# Designing a minibinder against bacterial ribosomal protein bL21

The target is the bacterial large ribosomal subunit protein bL21.

Target sequence: MAYAVFKTGGKQYRVQAGDTIDVEKLSADVDSEVSFDEVLLVNDGSSTKVGAPVVDGATVKAKVVDQFRGKKVIAFKFKRRQGYHKTKGSRRHMTKLEITSIG

Starting binder: DDAEIIKELLALIEIIAKLIQILRRYKEIIQRLAERASRSGHSREVEVLERILEVIEQLIEKLDEVEDKVIELLIRVRRKRQ

Predicted starting complex, target first:
Amino acid sequence: MAYAVFKTGGKQYRVQAGDTIDVEKLSADVDSEVSFDEVLLVNDGSSTKVGAPVVDGATVKAKVVDQFRGKKVIAFKFKRRQGYHKTKGSRRHMTKLEITSIG
Amino acid sequence: DDAEIIKELLALIEIIAKLIQILRRYKEIIQRLAERASRSGHSREVEVLERILEVIEQLIEKLDEVEDKVIELLIRVRRKRQ
């Protein structure tokens, strides 16, 4: 299966054409097309191109499906003992994308 | 040598991706079980299944973080050899 890893909003996303993903908010309208040129890795099903730091000429195209607010983001405390019972967080603005092409 | 390292890092990326895929599939199965238990009024079963879902979500999140770091390392290895 062909896939790509691209970076937007400081985060990496591994995608195949047809995938739906949630990314950090983009300023694009619902139903518009966006493209991403910061492609770190492309696998065409048989071989992998690795960026240094990006794969030249590679792009990921997607359609904006929705603009929404995600679930609360809570400061993570990974402790076995009791302690953190108070939830404090904010909901992040997110954009839902449908990947239309990779490569 | 660097060619071997790159090969191993690519293999690790593929393994991580497969683990995430498997975990997502079981997350869906467990979500359906929790919904069925909820409709049946089996609140203790629901509580256990939701705890398992939380663990699966945490594992997926950690595996995503590891994959990101492996990709960053892979790119760094490529750049130093160029």

Every structure and outcome here is a computed prediction, with no laboratory measurement behind it.

## 1. I75→V/R78→D

Both replacements are in the binder's second helix. I75 rests against target L40, G51 and P53, while R78 lies on target V50 and hydrogen-bonds to its backbone. The modelled interaction gets much weaker, and the starting design remains the template. The candidate has no reliable placement on the target. Shortening two side chains probably uncovers this nonpolar patch, though their effects cannot be separated.

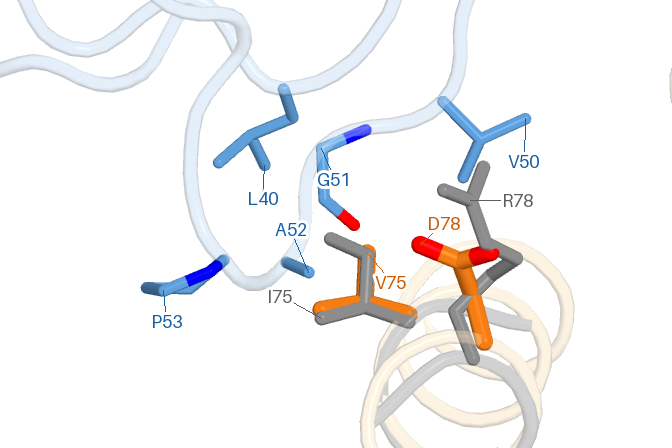
I75→V/R78→D is overlaid on the template's pose near target L40, V50, G51, A52 and P53, with old side chains gray, new ones orange and target residues blue. Dashes in these pictures mark polar contacts in a single prediction; the discussion ignores those that don't recur across predictions.

## 2. K18→D

Binder K18, in the first helix, makes no consistent contact with the target. Computed binding stays about level, so the template keeps lysine. Aspartate finds no lasting partner either, which may be why the charge reversal is tolerated.

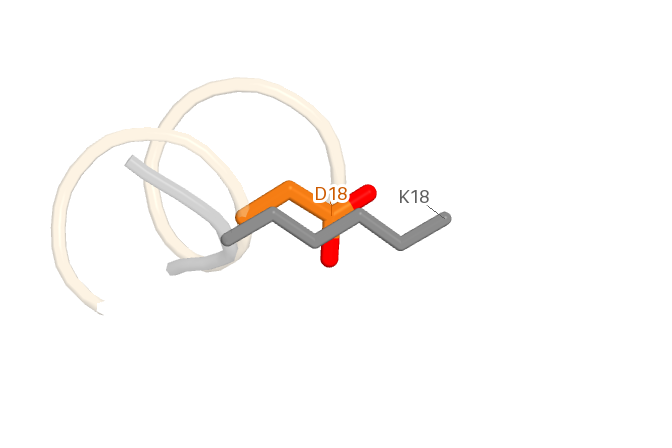
K18→D is shown with no target residue near enough to draw.

## 3. A17→W

Binder A17 sits in the first helix against target R14. Tryptophan is predicted to improve binding, and this candidate becomes the template. W17 touches the same arginine, but its broad ring probably covers more of it and may add a cation–π interaction, the attraction between a positive charge and an aromatic face.

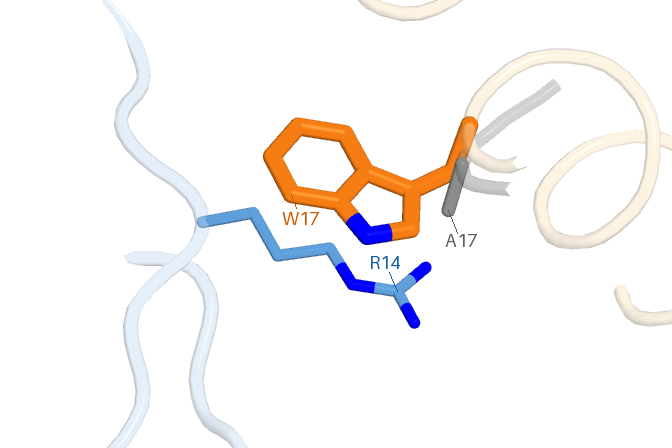
A17→W is shown beside target R14.

## 4. E14→F/I75→R

In the first helix, binder E14 forms a salt bridge with target R14 and both touches and hydrogen-bonds to target Y3. Binder I75 covers target L40, G51 and P53. Computed binding goes down sharply, and both replacements are dropped. No convincing complex emerges. Either change could be responsible, since one removes a charge pair and the other puts a charge on a nonpolar surface.

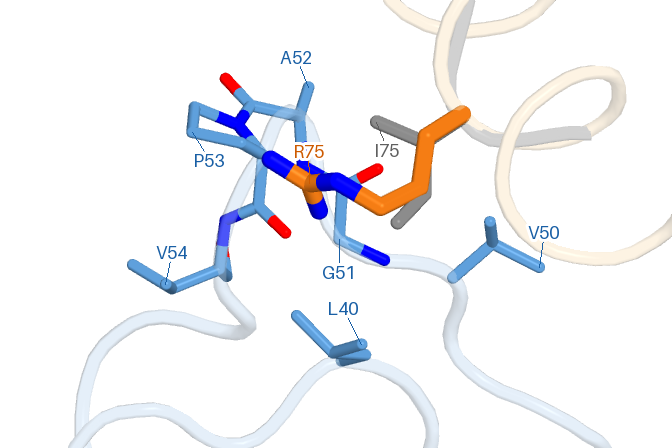
I75→R is overlaid on the template's pose near target L40, V50, G51, A52, P53 and V54.

## 5. Q82→R

Q82, in the binder's terminal loop, has no stable partner on the target. The candidate roughly ties with the template by the score and is not kept. Arginine only grazes target A52, apparently too little to matter.

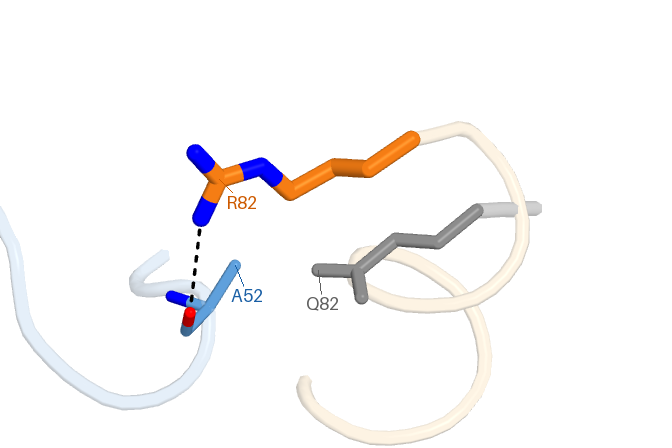
Q82→R is shown near target A52.

## 6. E72→K/I75→V

On the second helix, binder E72 just brushes target Q12, and I75 contacts target L40, G51 and P53. The pair is predicted to weaken binding, so the template stands.

K72 still brushes Q12, but V75 retains only P53. Binder D68 gains a hydrogen bond to Q12, which does not make up the loss. Valine's shorter reach is a plausible cause, although the charge reversal may contribute too.

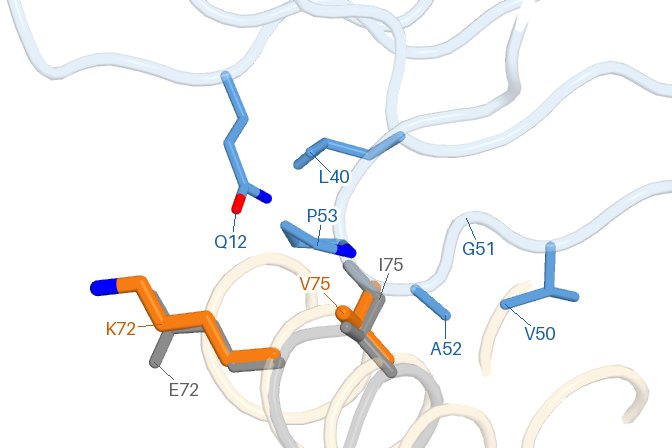
E72→K/I75→V is shown with target Q12, L40, V50, G51, A52 and P53.

## 7. W17→Y

Binder W17 lies against target R14. With tyrosine, the modelled interaction is essentially unchanged, and tryptophan stays. Y17 also rests on R14, suggesting that a smaller aromatic ring can do the same job.

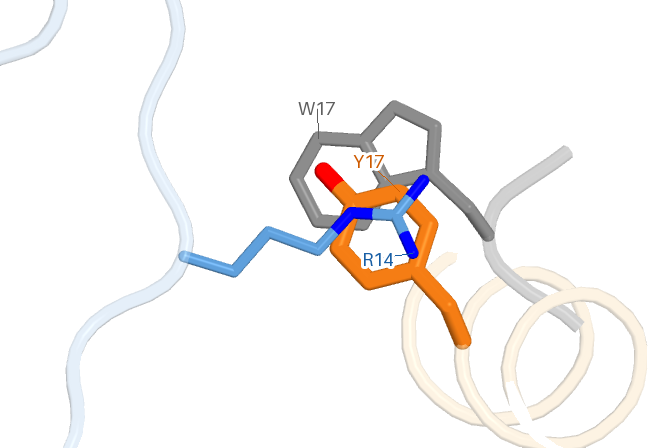
W17→Y is shown beside target R14.

## 8. W17→D

Here the binder's ring on target R14 gives way to a short acidic side chain. The candidate is far inferior by the score and is discarded. Its position on the target is uncertain. Aspartate could in principle pair with arginine, but it may be poorly placed to do so, and it also tends to destabilize helices.

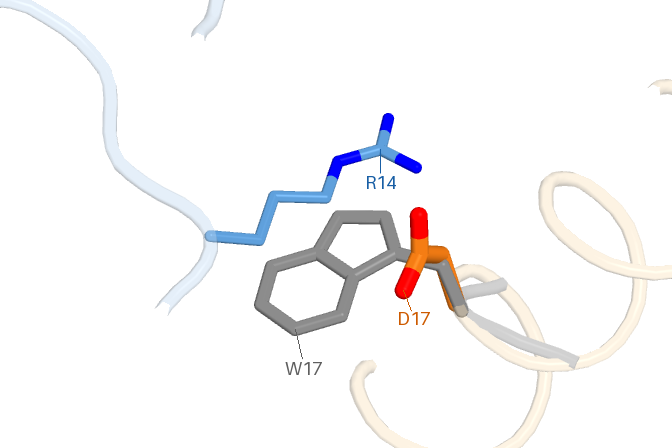
W17→D is overlaid on the template's pose beside target R14.

## 9. E14→I/W17→E

Binder E14 engages target Y3 and R14, and W17 leans on that same arginine. Replacing both is predicted to impair binding severely, leaving the template as it is. No dependable binding arrangement is found. Moving the acid one helical turn apparently cannot substitute for the original salt bridge, hydrogen bond and ring.

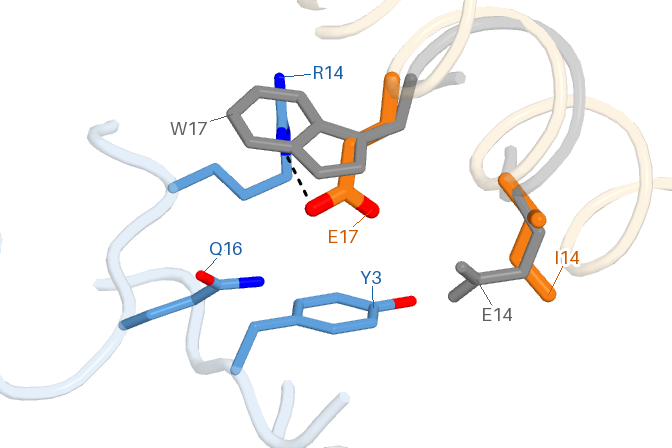
E14→I/W17→E is shown with target Y3, R14 and Q16.

## 10. R78→F

In the current template, binder R78 rests on target V50 without the backbone hydrogen bond it had at the start. Computed binding goes up, and F78 enters the template.

The ring contacts both V50 and A52 of the target. The binder also shifts, bringing its I71 against target L41. A large hydrophobic side chain probably suits this patch better than a charged one, and the repositioning may add to the gain.

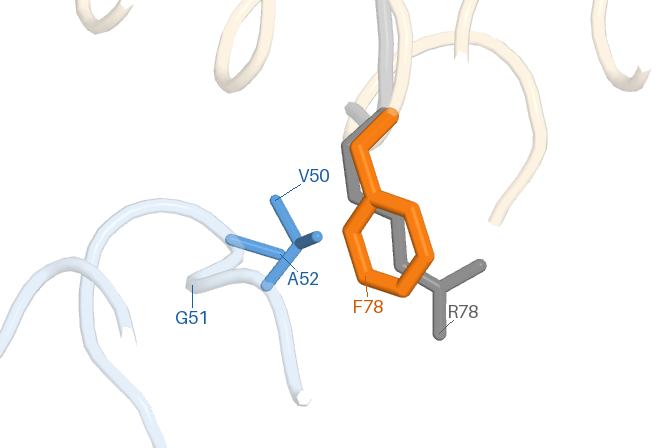
R78→F is shown with target V50, G51 and A52.

## 11. I13→S

Binder I13, in the first helix, makes only glancing contact with target R14 and L41. Predicted binding hardly moves, and isoleucine is retained.

Serine skims only R14, and the binder settles differently. Its Q58 meets target F76, and its D68 trades a backbone hydrogen bond to target Q12 for another hydrogen bond to that residue. Meanwhile, packing is lost between binder E14 and target Y3, and between binder I71 and target V5. These gains and losses may cancel.

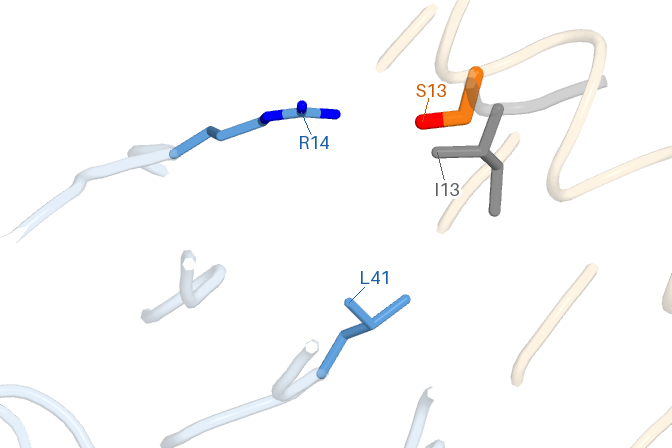
I13→S is shown near target R14 and L41.

## 12. I71→E

Binder I71 projects from the second helix among target V5, Q12, L40 and L41. The modelled interaction gets far weaker, so I71 stays. The candidate lacks a well-defined bound position, probably because burying a carboxylate among mostly hydrophobic residues strips away its water with little in return.

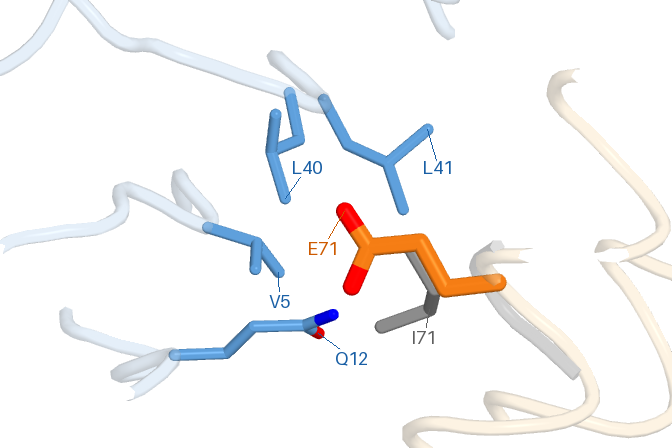
I71→E is overlaid on the template's pose among target V5, Q12, L40 and L41.

## 13. W17→E

Binder W17, which covers target R14, now becomes glutamate with E14 left intact. Computed binding goes down steeply, and the replacement is rejected. Again the binder cannot be placed with confidence.

Lost bulk seems an incomplete explanation, because the starting design forms a modelled complex with alanine here. Both acids may suffer from lying close to binder E14, another negative charge.

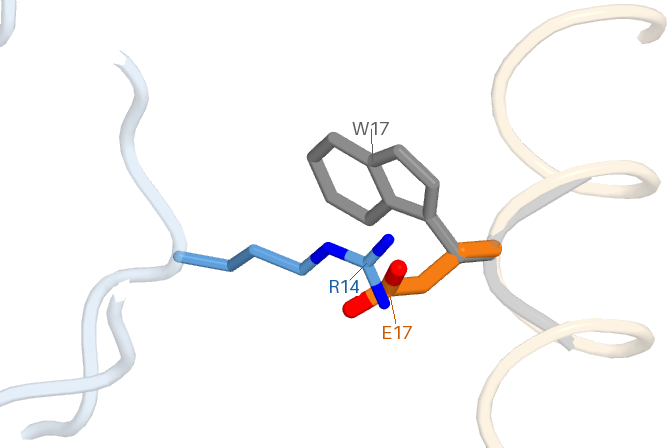
W17→E is overlaid on the template's pose beside target R14.

## 14. L10→A

Binder L10, in the first helix, sits against T48 on a target strand. Alanine is predicted to weaken binding greatly, and the template keeps leucine. No trustworthy pose remains. A methyl group probably cannot reach T48, and leucine may also help hold the binder's helices together.

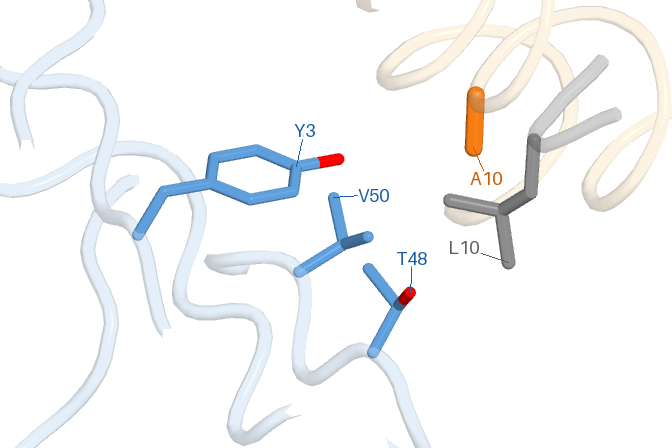
L10→A is shown with target Y3, T48 and V50.

## 15. E72→Y/F78→L

Binder E72 lightly touches target Q12, while F78 covers target V50 and A52. By the score this candidate is much inferior, and neither change carries forward. It yields no credible complex to inspect. Leucine may cover the patch less well than a ring, or tyrosine may fit poorly, but neither is tested alone.

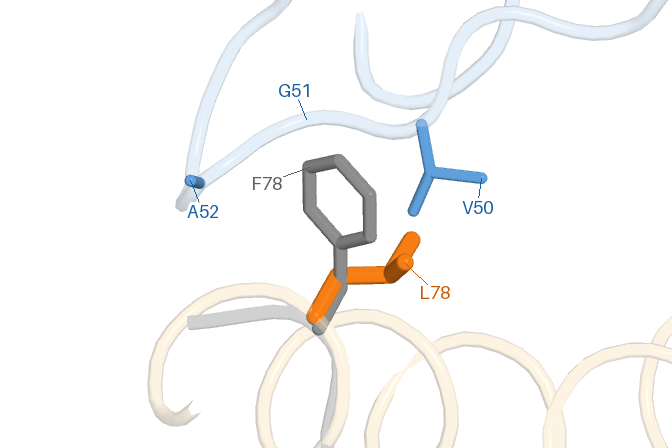
F78→L is overlaid on the template's pose near target V50, G51 and A52.

## 16. D68→A/R79→M

In the second helix, binder D68 touches target Q12 and makes a backbone hydrogen bond to it, while R79 lies on target A52 and P53. The modelled interaction gets stronger, and both replacements join the template.

A68 and M79 preserve those contacts, and binder E72 gains a salt bridge to target K7 and a hydrogen bond to Q12. Alanine favors helices and removes a negative charge near E72, while methionine offers an uncharged chain to a nonpolar loop. Either or both could explain the gain.

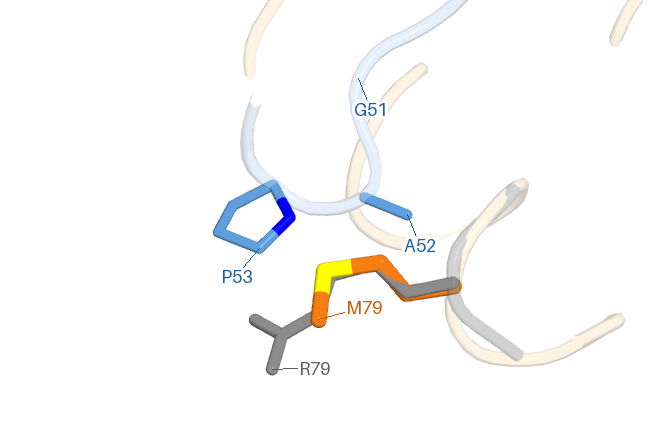
R79→M is shown with target G51, A52 and P53.

## The final design and what bL21 wants

The best design carries A17→W/D68→A/R78→F/R79→M. It is far superior to the start by the score, and its interface is predicted with confidence.

Final binder: DDAEIIKELLALIEIIWKLIQILRRYKEIIQRLAERASRSGHSREVEVLERILEVIEQLIEKLDEVEAKVIELLIRVFMKRQ

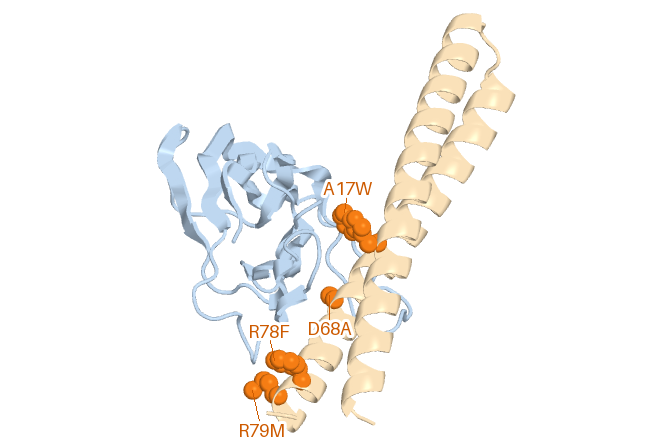
The final complex shows the target in pale blue and the binder in pale orange, with side chains changed from the start as orange spheres.

The predictions favor a hydrophobic face along the binder's second helix. I71 sits among target V5, Q12, L40 and L41, L74 meets V50, and I75 spans L40, G51 and P53. Aromatic F78 and flexible M79 cover the target stretch from V50 to P53. Alongside them, small A68 contacts target Q12, and acidic E72 pairs with target K7.

On the first helix, they favor leucine at position 10 against target T48, glutamate at 14 for target Y3 and R14, and tryptophan or tyrosine at 17 against R14.

They disfavor acids at binder positions 17 and 71 and alanine at 10. Replacing E14 or I75, or putting leucine at 78, also lowers computed binding, though only paired changes test these. The substitutions tried at peripheral positions 13, 18 and 82 make little predicted difference.